Nanobody mutants against ribosomal protein bL21

Our target is the large ribosomal subunit protein bL21 from Pseudomonadota.

Its sequence is: MFAIVRTGGKQYRVAAGDKIVVEKIAGEAGTTVSLEDVLLAGEGADLQPVKGLTVSAEIIAQAKAEKVIVFKKRRRHNYRRRNGHRQQHTILKIVSVGNAAA

The starting nanobody, numbered sequentially along its chain, is: QVQLVESGGGLVQPGGSLRLSCAASGFTISSVMMTWVRQAPGKGPEWIAVIYPNGNTMRTDSTKGRFTISRDNAKNTLYLQMTSLKPEDTALYYCAKYSDLHHHELELYRGPGTQVTVSS

Predicted complex (target, then binder):
Amino acid sequence: MFAIVRTGGKQYRVAAGDKIVVEKIAGEAGTTVSLEDVLLAGEGADLQPVKGLTVSAEIIAQAKAEKVIVFKKRRRHNYRRRNGHRQQHTILKIVSVGNAAA
Amino acid sequence: QVQLVESGGGLVQPGGSLRLSCAASGFTISSVMMTWVRQAPGKGPEWIAVIYPNGNTMRTDSTKGRFTISRDNAKNTLYLQMTSLKPEDTALYYCAKYSDLHHHELELYRGPGTQVTVSS
Repeated sequence: MFAIVRTGGKQYRVAAGDKIVVEKIAGEAGTTVSLEDVLLAGEGADLQPVKGLTVSAEIIAQAKAEKVIVFKKRRRHNYRRRNGHRQQHTILKIVSVGNAAA
Repeated sequence: QVQLVESGGGLVQPGGSLRLSCAASGFTISSVMMTWVRQAPGKGPEWIAVIYPNGNTMRTDSTKGRFTISRDNAKNTLYLQMTSLKPEDTALYYCAKYSDLHHHELELYRGPGTQVTVSS
């Protein structure tokens, strides 16, 4: 069974056992979180109803995105910004896709 | 440049049939997951059919097997064959592709849609 979930304004294809990298979700490694914005789910040849469906995931790690910085010629030198804002990411391991009891 | 253009909608009587087309350009439809989605007035979007790169399909039970997704790879075109149409099938129908990014992330592209109205 798979689902497409939306979190942090982005969409992810997930199945149990998958690892995904999402926008930061608060919590320590080992914490279980529920992704509830399920857009699409399927099993076999059938799309599954998404109402009440959730995706359970475990936080594996918190990480910062690595960014390829293209050095640009600065117009003046009065503004030199290293891109110090790195998007913070959470690495999740998908525990289950579906209603928690099922 | 990715482009999806739906056609084939219109006014149709109950019990009728209609084939929707989705002409794709800027990518190969057999290389990605393609979908048909409908949105009725006052309702959220409903994914009704999916076709995978390998040709396997999925469909929602809500249409009771009346709708069939297919594609013609030579024409780079996605189809939805609709039969036994009912007033509750009235909706905006659009095709969408899911492009794989990094870390299972998907990017959705959708067309503007084609209106299907089932009324006597």

All the structures and outcomes here are computed predictions, and none has been measured in the laboratory.

We begin with the starting nanobody as the template and make the mutation E105D in CDR3, where the binder's Glu105 lies against Lys10 and Tyr12 of the target. The mutant scores far below the template. No reliable pose emerges for it. Aspartate keeps the charge but is one carbon shorter, which suggests that this position needs enough length to lie along those two target side chains.

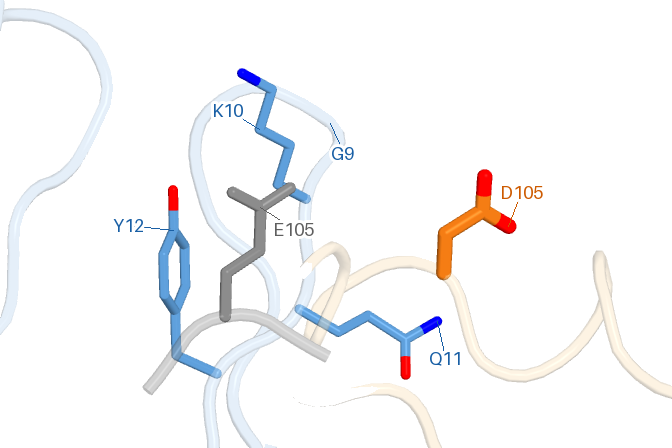
E105D laid onto the template's pose, with the old side chain gray, the new one orange, and target residues Gly9, Lys10, Gln11 and Tyr12 blue. In every panel, a dashed line is a polar contact in that particular model; the text counts only contacts that most of the models share.

Next comes Y52E in CDR2, replacing a tyrosine that rests on the target's Phe2. This one scores above the template. Glu52 forms a salt bridge with the target's Arg13, while the binder's Asp100 gives up its own bridge to that arginine and its Met58 loses touch with the target's Gly42. Since one salt bridge replaces another, the gain may owe more to shedding the bulky ring than to adding a charge. We carry Y52E forward in the template.

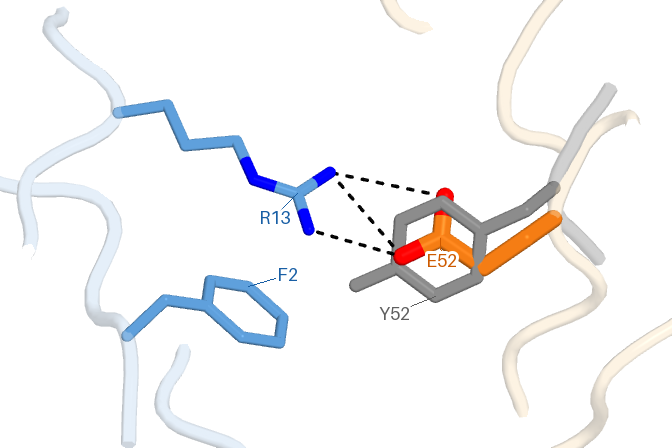
Y52E with the target's Phe2 and Arg13.

Back in CDR3, we try L106E. Leu106 sits against the target's Ile4, Tyr12 and Arg13, and its backbone hydrogen-bonds to the backbone of Gln11. The result falls far below the template, and the binder can no longer be placed with confidence. The likely trouble is that a carboxylate must give up water to sit beside the nonpolar Ile4, a cost that leucine does not pay.

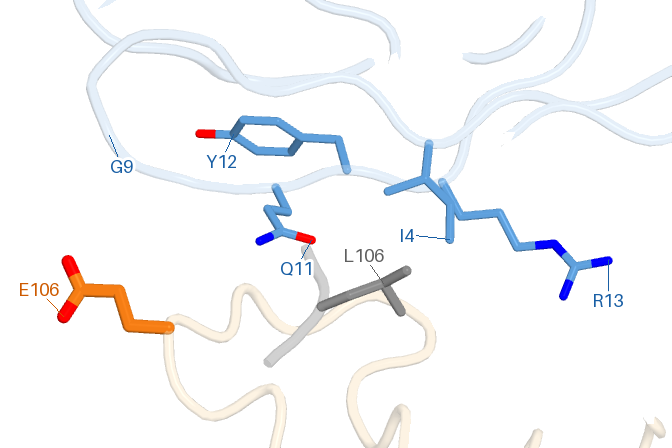
L106E laid onto the template's pose, among target residues Ile4, Gly9, Gln11, Tyr12 and Arg13.

Now take two CDR2 mutations together, M58G and R59K. Met58 touches the target's Phe2, Ala45 and Leu47, and Arg59 makes backbone hydrogen bonds with Ala45 and Leu47, both in a target loop. The pair scores far below the template. Gly58 only grazes the target's Leu40, Ala41 and Leu47, Lys59 leans on Leu47 without the backbone bonds, and the binder's Val50 loses Leu47. Removing methionine's hydrophobic side chain plausibly loosens this whole stretch, though this mutant alone cannot separate the two changes.

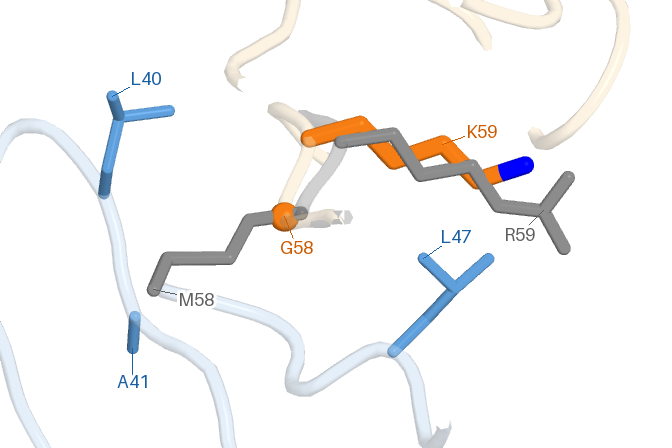
M58G and R59K near the target's Leu40, Ala41 and Leu47, with the template laid onto the mutant's pose.

Another mutant pairs M58N with H104I. Met58, as we saw, meets the target's Phe2, Ala45 and Leu47. His104, in CDR3, lies against the target's Asp18 and Ile20 and hydrogen-bonds to the backbone of Arg13 through both its own backbone and its ring. This combination lands far below the template, with no trustworthy pose to inspect. Asparagine brings a polar group to a greasy patch, and isoleucine cannot make the ring's hydrogen bond, so either could be responsible.

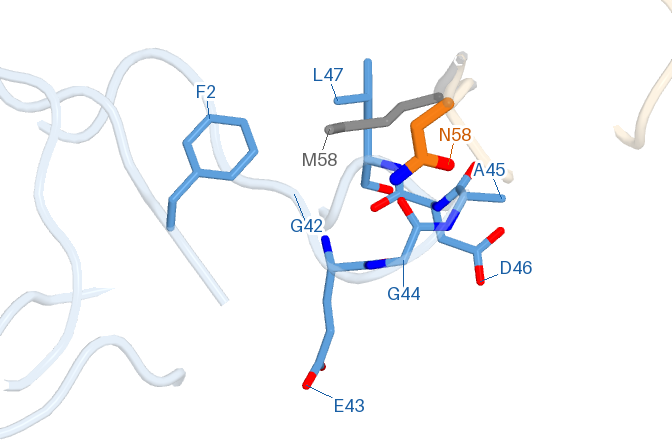
M58N laid onto the template's pose, with the target's Phe2 and Gly42 through Leu47.

What about E52K with R59K? Glu52 holds the salt bridge to the target's Arg13, and Arg59 pairs with the backbone of its Ala45 and Leu47. The mutant scores about level with the template, which we keep. Lys52 just brushes the target's Gly44, Lys59 retains the backbone bonds, and the binder's Met58 regains the target's Gly42. So the salt bridge appears dispensable. Lysine also seems acceptable at 59, which points to M58G as the likelier culprit in the earlier pair.

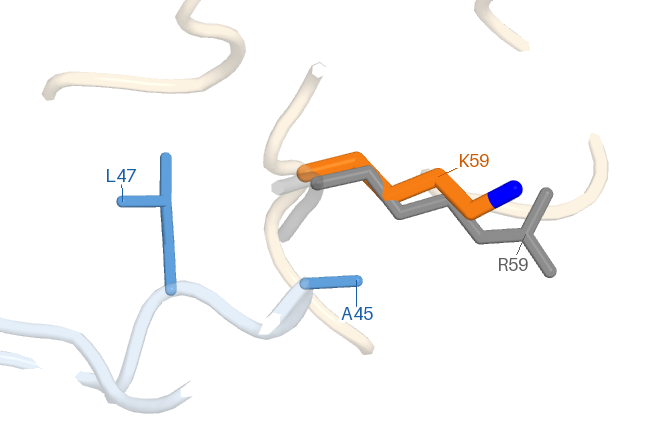
R59K with the target's Ala45 and Leu47.

We turn to S31N in CDR1, together with D100T in CDR3. Neither Ser31 nor Asp100 has a lasting contact with the target in this template. The score is essentially unchanged, and neither mutation is kept. Asn31 and Thr100 find no stable partner either, which is presumably why the exchange matters so little.

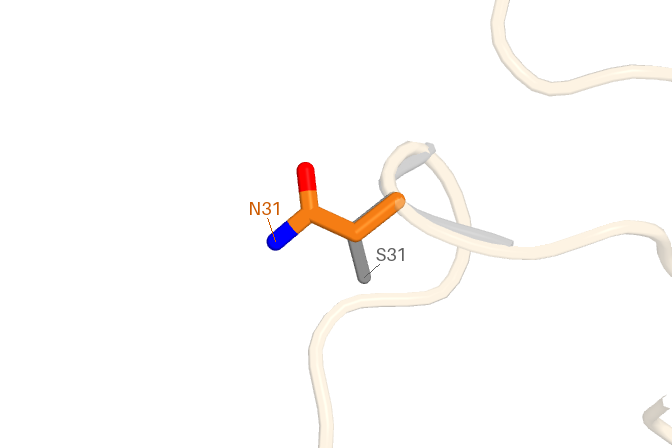
S31N, with no target residue near enough to draw.

With E105M we return to the glutamate that lies along the target's Lys10 and Tyr12. This mutant scores on a par with the template, so Glu105 stays. Methionine reaches the same two residues while carrying no charge. Compare that with aspartate, which has the charge but lacks the length. What this surface seems to value is a long side chain that can lie against the lysine's carbon chain and the tyrosine's ring.

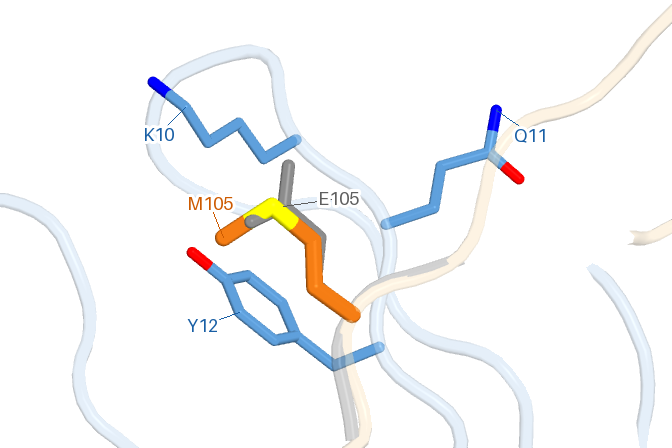
E105M beside the target's Lys10, Gln11 and Tyr12.

The mutation N54S changes a CDR2 asparagine that makes no persistent contact with the target. It scores much the same as the template and is set aside. Ser54 does not engage the target either, so one small polar residue probably serves as well as the other here.

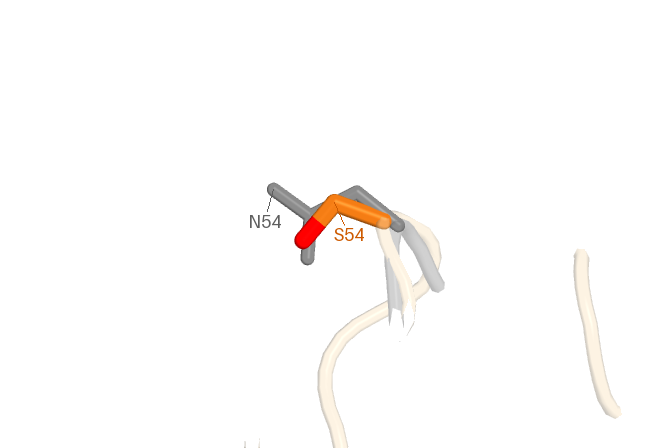
N54S, with no target residue within drawing distance.

Now we combine E105D and L106I. Glu105 touches the target's Lys10 and Tyr12, while Leu106 touches Ile4, Tyr12 and Arg13 and pairs with the backbone of Gln11. Together they score far below the template. Asp105 only skims Lys10 and Gln11. Ile106 keeps the backbone bond and sits against Gln11, Tyr12 and Arg13, but misses Ile4. Because E105D alone produces a large drop, the short aspartate could explain this one, and we cannot judge isoleucine separately.

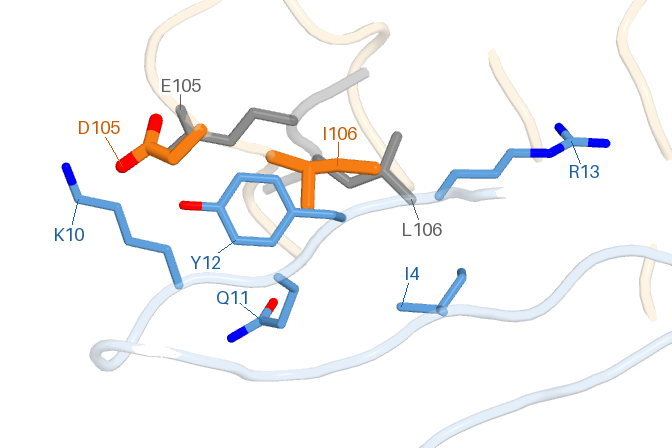
L106I and E105D with target residues Ile4, Lys10, Gln11, Tyr12 and Arg13.

In M58Y, an aromatic ring replaces the methionine that meets the target's Phe2, Ala45 and Leu47. The mutant comes in below the template. Tyr58 keeps those partners and adds the target's Gly42, Gly44 and Asp46, so the contacts alone do not explain the loss. Perhaps flexible methionine settles against this loop more comfortably than a rigid ring does.

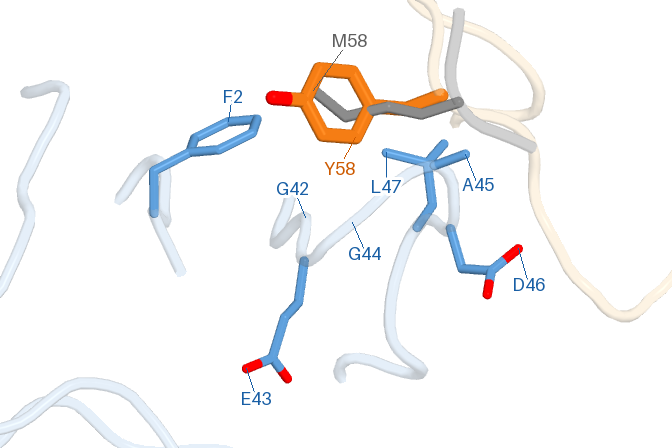
M58Y with the target's Phe2 and Gly42 through Leu47.

Consider H104P with E105D. His104 bonds to the backbone of the target's Arg13 and touches Asp18 and Ile20, and Glu105 rests on Lys10 and Tyr12. The score drops far below the template's. Pro104 makes no stable contact, and Asp105 retains only Lys10. Elsewhere, the binder's Trp47 loses the target's Leu39, while its Leu106 picks up Gln11. Proline has no backbone amide hydrogen and is poorly suited to pairing with a strand, but with E105D also present, its share of the damage is uncertain.

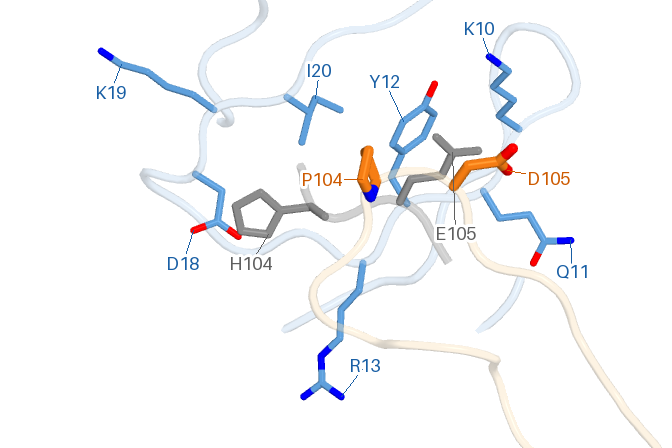
H104P and E105D with the target's Lys10 through Arg13 and Asp18 through Ile20.

Then we have T57I in CDR2 and H103Y in CDR3. Thr57 lightly touches the target's Gly44 and Ala45, and His103 grazes its Tyr12 and Ile20. This mutant roughly ties with the template and is not carried forward. The new side chains make the same faint contacts. The binder's Lys64 gains a salt bridge to the target's Asp46, but the binder's Asp61 also comes near that negative charge, so attraction and repulsion may cancel.

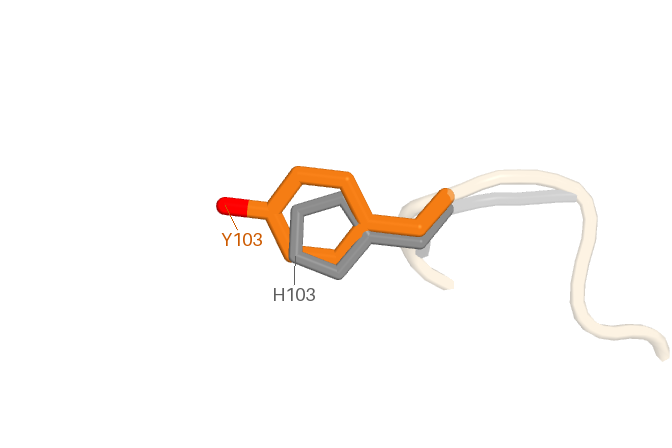
H103Y, with no target residue close enough to show.

Within CDR3, we pair Y98W with H104G. Tyr98 lies against the target's Ile4 and Gln11 and hydrogen-bonds to Gln11, while His104 engages Arg13, Asp18 and Ile20. The mutant scores below the template. Trp98 keeps the packing without the hydrogen bond. Gly104 keeps only the backbone pairing with Arg13, and the binder's His103 gains a backbone bond to the target's Val21. Either set of lost side-chain interactions could account for the decline, and the surviving backbone pairing may limit it.

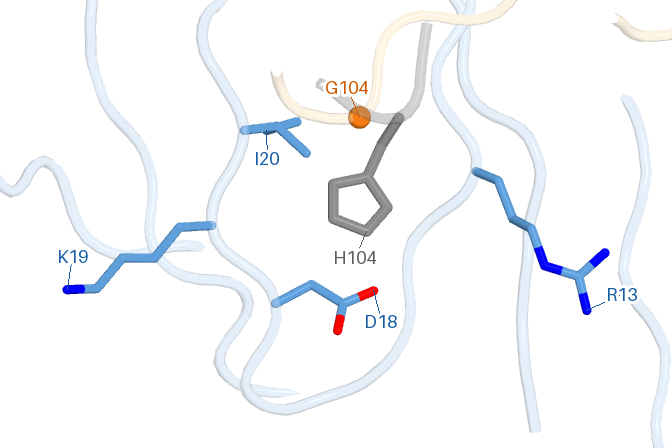
H104G with the target's Arg13, Asp18, Lys19 and Ile20.

Y98N changes only that tyrosine, the partner of the target's Ile4 and Gln11. It scores far below the template and yields no dependable pose. Asparagine can form hydrogen bonds, but it is probably too short to reach Gln11 as tyrosine does, and it has no ring with which to cover Ile4.

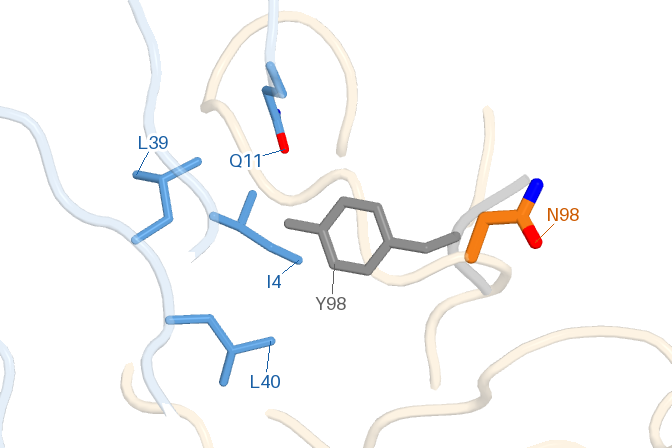
Y98N laid onto the template's pose, near target residues Ile4, Gln11, Leu39 and Leu40.

With Y98H, a different ring takes the place of the tyrosine against the target's Ile4 and Gln11. This scores below the template, though less severely than asparagine. His98 makes only glancing contact with Ile4 and has no bond to Gln11, while the binder's Leu106 gains contact with Gln11. A small ring apparently does part of the job, whereas tyrosine supplies both a broad face and a polar tip at a suitable distance.

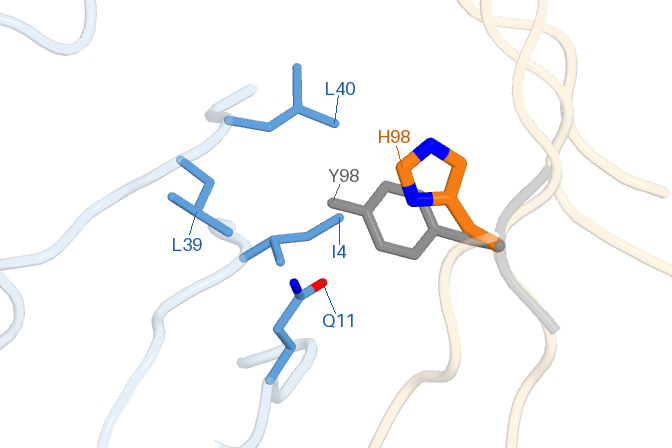
Y98H near the target's Ile4, Gln11, Leu39 and Leu40.

Now we put N56Q in CDR2 together with L106V in CDR3. Asn56 has no regular partner on the target, and Leu106 contacts Ile4, Tyr12 and Arg13 while pairing with the backbone of Gln11. The mutant scores above the template, and both mutations are kept. Gln56 still has no steady partner. Val106 preserves the backbone bond and nestles against Ile4, Gln11 and Tyr12, letting go of Arg13. Valine favors an extended backbone and may fit more neatly beside this target strand, but neither mutation is tested alone, so the credit belongs to the pair.

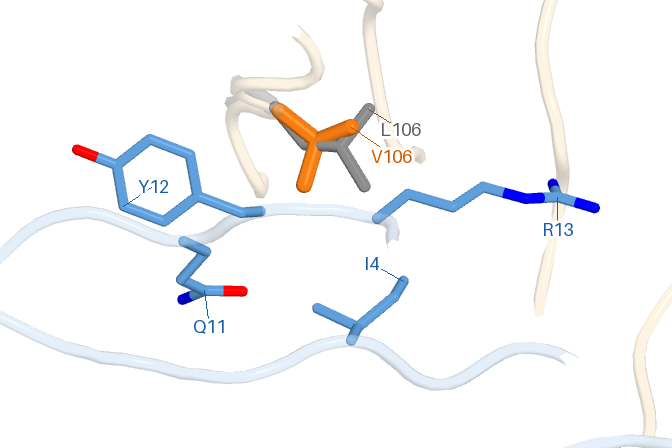
L106V with the target's Ile4, Gln11, Tyr12 and Arg13.

The best design overall therefore carries Y52E, N56Q and L106V. It scores far above the starting nanobody, and its interface is predicted with moderate confidence.

Its sequence is: QVQLVESGGGLVQPGGSLRLSCAASGFTISSVMMTWVRQAPGKGPEWIAVIEPNGQTMRTDSTKGRFTISRDNAKNTLYLQMTSLKPEDTALYYCAKYSDLHHHEVELYRGPGTQVTVSS

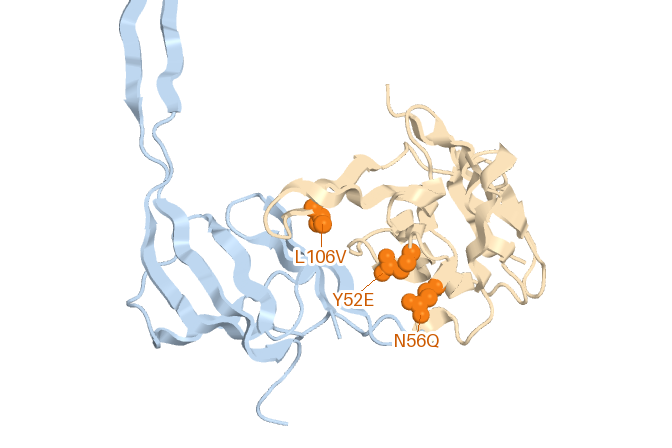
The whole final complex, with the target pale blue, the binder pale orange, and the side chains changed by Y52E, N56Q and L106V as orange spheres.

So what does bL21 want from a binder? The predictions favor a CDR3 that runs along the target strand from Lys10 to Arg13, with backbone hydrogen bonds from binder positions 104 and 106. They favor a long side chain at 105, either glutamate or methionine, an aliphatic one such as valine or leucine at 106, and tyrosine at 98 to cover the target's Ile4 and bond to Gln11. Histidine is the safest choice at 104, although it is only ever replaced alongside another mutation.

On the neighboring patch, the predictions favor methionine at 58 against the target's Phe2, Ala45 and Leu47, with the backbone of binder residue 59 pairing with that loop. The binder's Trp47 and Val50, never varied here, cover the target's Leu39, Leu40 and Leu47. Position 52 prefers glutamate to tyrosine, though lysine appears to serve too, and positions 31, 54, 57, 100 and 103 tolerate the changes tried. What the predictions advise against is shortening 105, putting a negative charge at 106, shrinking 98, trading Met58 for a ring or a very small or polar residue, and disturbing the backbone pairing at either patch.